# A minibinder for a Lachnospiraceae arginine repressor

Target, the arginine repressor: MSEEKITLRKNPSRKECEKVIKKILMTEVLERGTNEHFKSASDFMSYFQSLYPASDSLTKQVQRAVKSLGMPKDDRGYFIINKTEEQLGQDKEIAFLMTKSHCELVPFENYETLFLKADGKYKDYLFQLLSESDTFADKVITMINSSNGIILFTNNKHQLEILINSLINR

Starting binder: SNLSPADQNDLGLMREDRRKLARLARQIAAQMAKVDAAGGGAPESDQHYYRKLKIIEMLVSDLLQEAKGRFAARH

In silico complex, binder last:
């Protein structure tokens, strides 16, 4: 089927171009987590040309809108939206520490939890002892020290319950 | 109506743009439906095309709502 090109008669203002550019980028970031497509004004032109007739004045207006938005760019030159310079600095520091810590995202599906309620006076030391325990090492995947107890993650809730109860009831 | 010739021309352009946007929205929806009918086995290039169409559809929808709002406020 032959497609008729449908375009608006009136070119957009700079502010209208800014709105369109932000909409394109926000949609890309929402769906993909980050912008990996848009590095310059020219990358937006096919979207504008789907709406407006191609012209030098349209191209210049889009260029002015990109400049007016003043968006920072990442290390590969892609525009960043919805982050301040302070947020970018924070993200860079986090990324550095994630690399240094050899971070790895692992799925936590089907893990079971127990909450060990504990007196705040001794809870932090108990948490340390549990985290260093050979007895608990193969029964606890990980644990969280909370304000009024310790959350234990396990593959075998029943076996962990038996262990804990054996220690409490001695 | 007591509209000036300039105002009558502007209103006519607004109506034309609204009709154009409605037609464009239908064309985009038809193209997106074709890609959806191809199913989950679509090539990567078709996936990029679909995402671009989705963005353009959103832009057209926003412009159409703005045009409808301006027309309603005029009347």

The site centred on a helical target surface, with hydrophobic V20, I24, Y47 and L51 bordered by charged K23, E31 and R32. Binder helix 2 lay across it, while helix 1 met the target's N-terminal stretch from E4 to R9. All structures and binding changes were computed, not measured.

## Step 1: I56Y

Binder I56 rested against target Y47 and S50. Against the starting design, I56Y lost heavily on predicted affinity. The variant could not be placed reliably, suggesting too little room for a tyrosine ring.

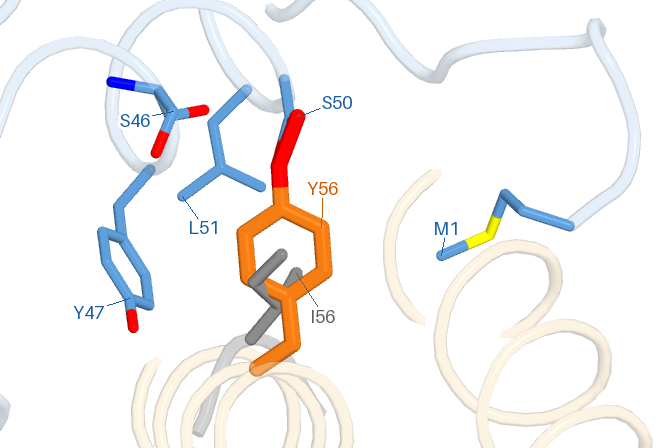
I56Y near target S46, Y47, S50 and L51, with the old side chain gray, the new one orange and target residues blue. Each close-up shows one of several predicted models, with close polar atoms joined by dashes; some don't hold up in repeat predictions, and the text doesn't count them.

## Step 2: L59F

Binder L59 sat among target V20, K23, I24 and L51. With L59F, predicted affinity worsened sharply. No dependable binding mode emerged; phenylalanine was probably too bulky for this pocket, although hydrophobic.

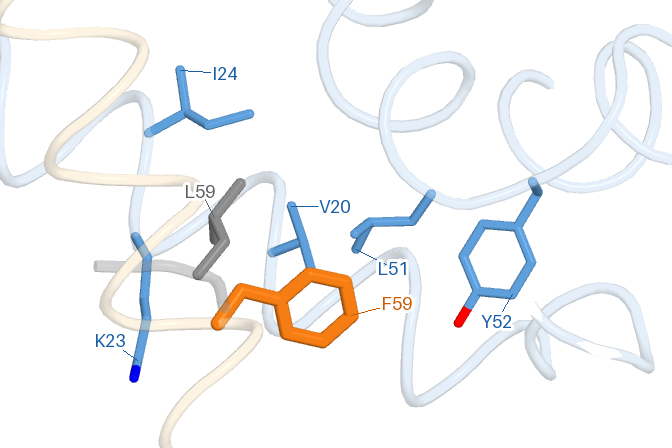
L59F with target V20, K23, I24 and L51.

## Step 3: I55F

Binder I55 touched target I24 and Y47. The I55F variant lost much of its predicted affinity. Its placement was uncertain, and a rigid ring may have kept the helices from fitting together.

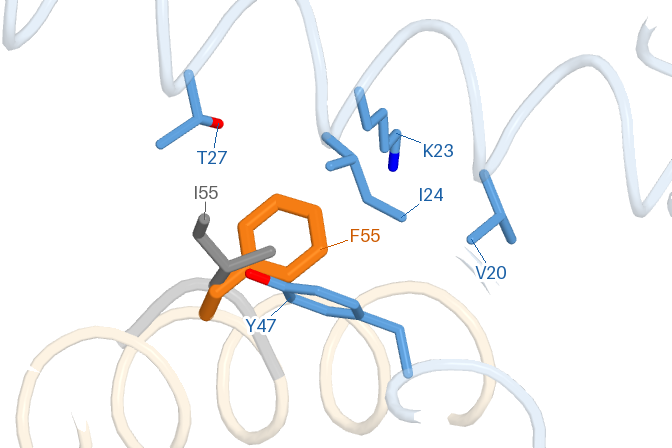
I55F with target I24, T27 and Y47.

## Step 4: K20Q

Binder K20 touched target I6, hydrogen-bonded to the T7 backbone and lay near the like-charged R9. After K20Q, predicted affinity was about the same. Q20 only grazed that stretch, while binder E66 gained a salt bridge to target K19. Gains and losses may have cancelled.

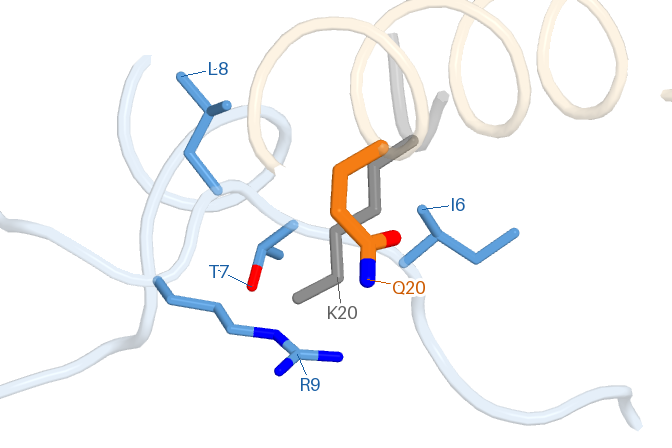
K20Q with target I6, T7, L8 and R9.

## Step 5: L24Y

Binder L24 leaned on target I6. Against the starting design, still the best so far, L24Y roughly tied on predicted affinity. The binder shifted and Y24 found no lasting partner. Helix 1 lost contacts as helix 2 gained others with target E31, R32 and H37, apparently an even trade.

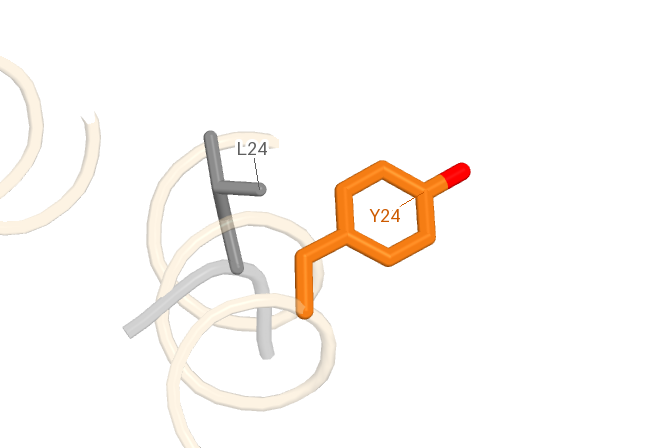
L24Y, with the old binder overlaid on the new pose and no target residue near enough to show.

## Step 6: H48F

Binder H48 only brushed target H37. With H48F, predicted affinity improved, and the substitution was carried forward. F48 packed against H37, and binder R51 gained a salt bridge to target E28, though binder L63 loosened from target L51. The less polar ring probably seated this end of helix 2 better.

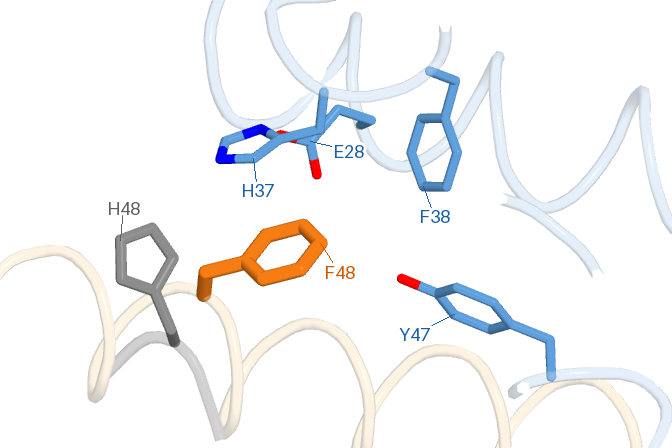
H48F with target E28, H37, F38 and Y47.

## Step 7: Q47E

Binder Q47 had no consistent target partner. The Q47E variant roughly kept its predicted affinity and was not retained. E47 scarcely reached target R32, probably too weak an approach for the opposite charges to help, and binder E16 lost its salt bridge to target R9.

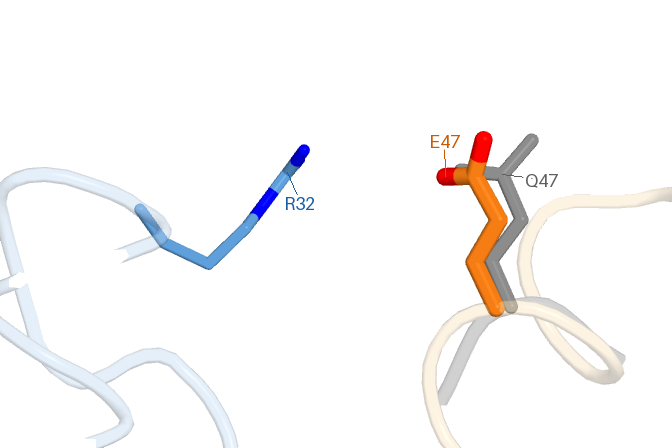
Q47E with target R32.

## Step 8: G12R

Binder G12 made no regular contact with the target. After G12R, predicted affinity was essentially unchanged, and glycine stayed. R12 came near the like-charged target R9, and binder L13 lost contact with R9. This edge of the interface seemed tolerant.

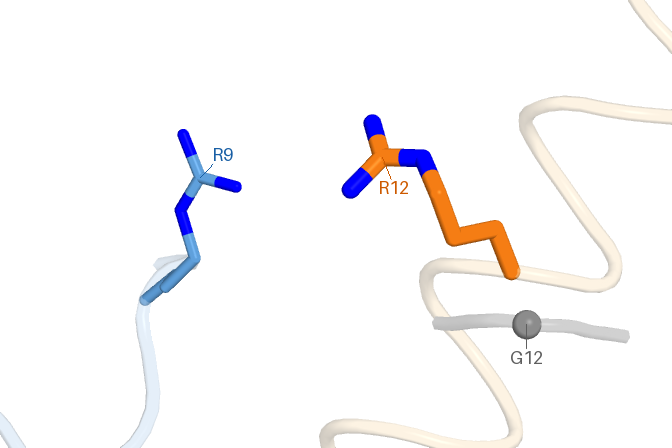
G12R with target R9.

## Step 9: K54R

Binder K54 formed a salt bridge with target E31. Against the best design so far, K54R about tied on predicted affinity and was set aside. Arginine made the same bridge, so either positive side chain appeared adequate.

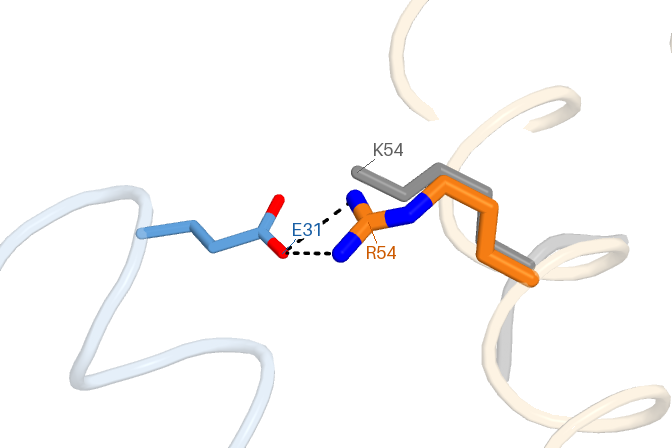
K54R with target E31.

## Step 10: L59D

Binder L59 now contacted target V20, K23 and L51. With L59D, predicted affinity worsened greatly. No reliable complex was obtained. Burying a short, charged side chain among hydrophobic residues probably cost more than nearby K23 could repay.

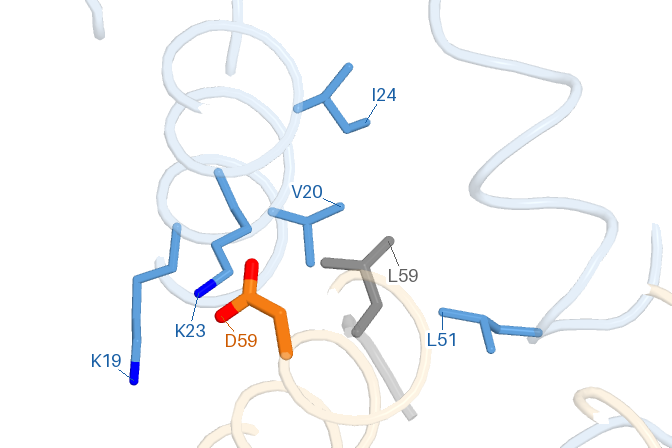
L59D overlaid on the earlier design's pose, with target V20, K23, I24 and L51.

## Step 11: L59Q

The same leucine, against target V20, K23 and L51, became glutamine. The L59Q variant roughly kept its predicted affinity, and leucine stayed. Q59 still touched V20 and L51 and hydrogen-bonded to the target Y47 backbone. Slimmer than phenylalanine and uncharged unlike aspartate, it probably fitted while partly satisfying its polar group.

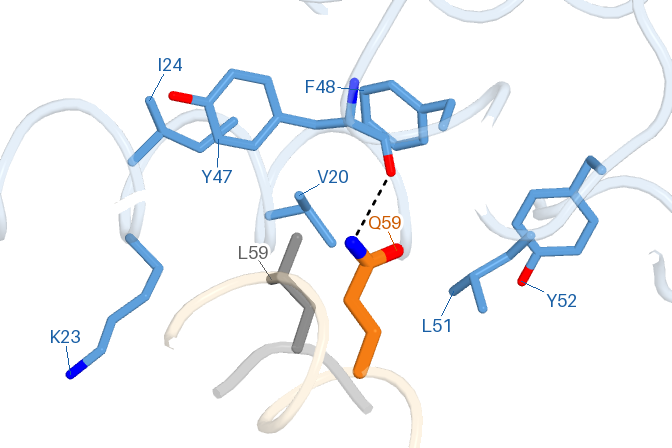
L59Q with target V20, K23, Y47 and L51.

## Step 12: L63A

Binder L63 only skimmed target L8, L51 and Y52. After L63A, predicted affinity was higher, and the substitution joined H48F. A63 made little contact, but the binder moved: D10, L11 and M14 settled on target L8, while L13, E16 and D17 lost contacts. Removing bulk may have allowed a better seating.

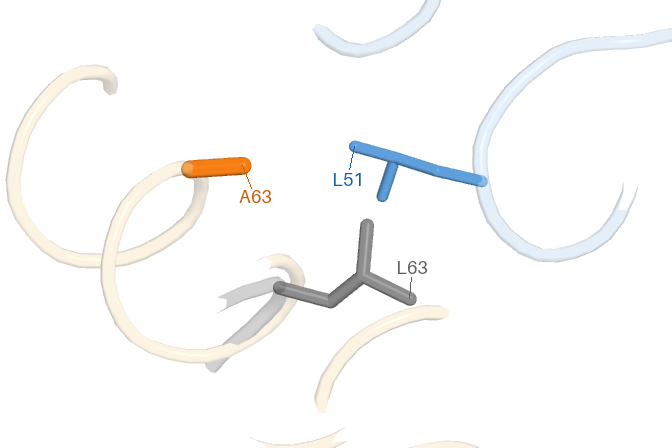
L63A with target L51, the old binder overlaid on the new pose.

## Step 13: E44K

Binder E44, although near the like-charged target E28, formed a salt bridge with target R32 and a hydrogen bond with H37. Against the best design so far, E44K lost on predicted affinity. K44 held neither partner, probably because the reversed charge was repelled by R32.

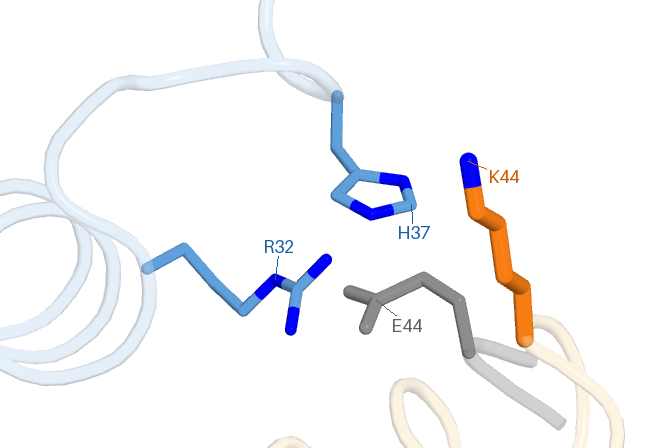
E44K with target R32 and H37.

## Step 14: K52F

Binder K52 hydrogen-bonded to target S46 and lay against Y47. With K52F, predicted affinity fell steeply. F52 touched both but lacked the hydrogen bond, and the binder shifted, with helix 1 reverting to several earlier contacts. Lysine's flexible stem and polar tip probably suited this spot better than a ring.

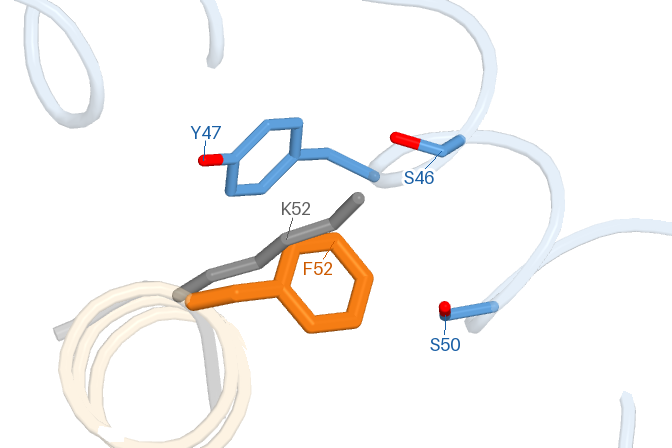
K52F with target S46, Y47 and S50.

## Step 15: R70H

Binder R70, originally paired with target E16, by now had no stable partner. The R70H variant lost predicted affinity. H70 touched target I6, while binder E44 lost its packing against target R32. These small changes did not clearly explain the drop.

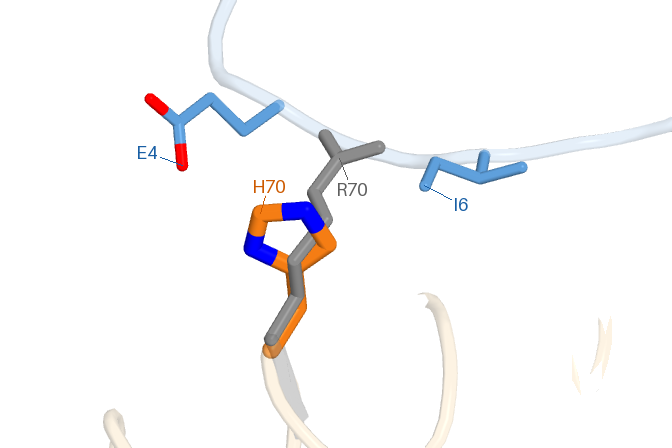
R70H with target E4 and I6, the old binder overlaid on the new pose.

## Step 16: H75Q

H75, at the binder's C-terminus, had no persistent target contact. After H75Q, predicted affinity was much higher, and the substitution was kept. Q75 also lacked a partner, but the binder repositioned. Its D10, L11 and M14 left target L8, its L13 met target T7 and R9, and its K20 hydrogen-bonded to the target S50 backbone. The contacts did not explain how a terminal residue caused this.

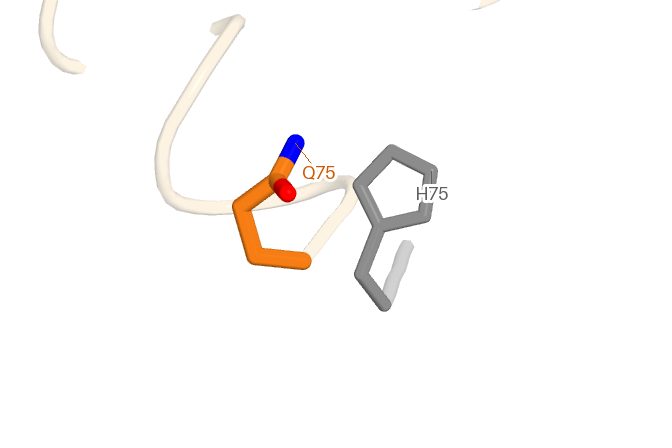
H75Q, with the old binder overlaid on the new pose and no target residue near enough to show.

## The resulting design

The best design overall carried H48F/L63A/H75Q. Its interface was modelled with confidence, and its predicted affinity was far above that of the start.

Final binder: SNLSPADQNDLGLMREDRRKLARLARQIAAQMAKVDAAGGGAPESDQFYYRKLKIIEMLVSDALQEAKGRFAARQ

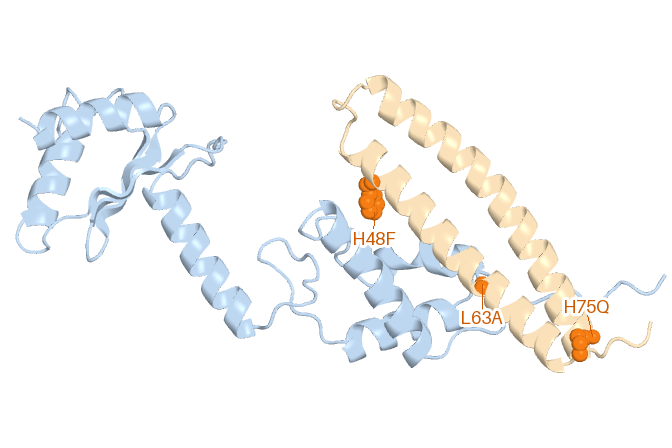
The final complex, with the target pale blue, the binder pale orange and the H48F/L63A/H75Q side chains as orange spheres.

## What this target wants from a binder

The predictions favored an interface carried by helix 2, with aliphatic side chains at its centre: binder I55 against target T27 and Y47, I56 against Y47 and S50, and L59 against V20. Binder position 59 also tolerated glutamine. A ring helped at position 48, where phenylalanine finally met target E28, H37 and F38.

Around this core, the predictions favored binder E44 for target R32 and H37, and binder K52 for target S46 and Y47. Binder R51 and D62 formed salt bridges to target E28 and K23, respectively, but were never varied. Alanine was preferred to leucine at binder position 63 and, for unclear reasons, arginine at 70 and glutamine at 75 were preferred to histidine. The helix 1 substitutions made little difference.

The changes predicted to be worth avoiding were the aromatic replacements at binder positions 52, 55, 56 and 59, a negative charge at 59 and a positive charge at 44.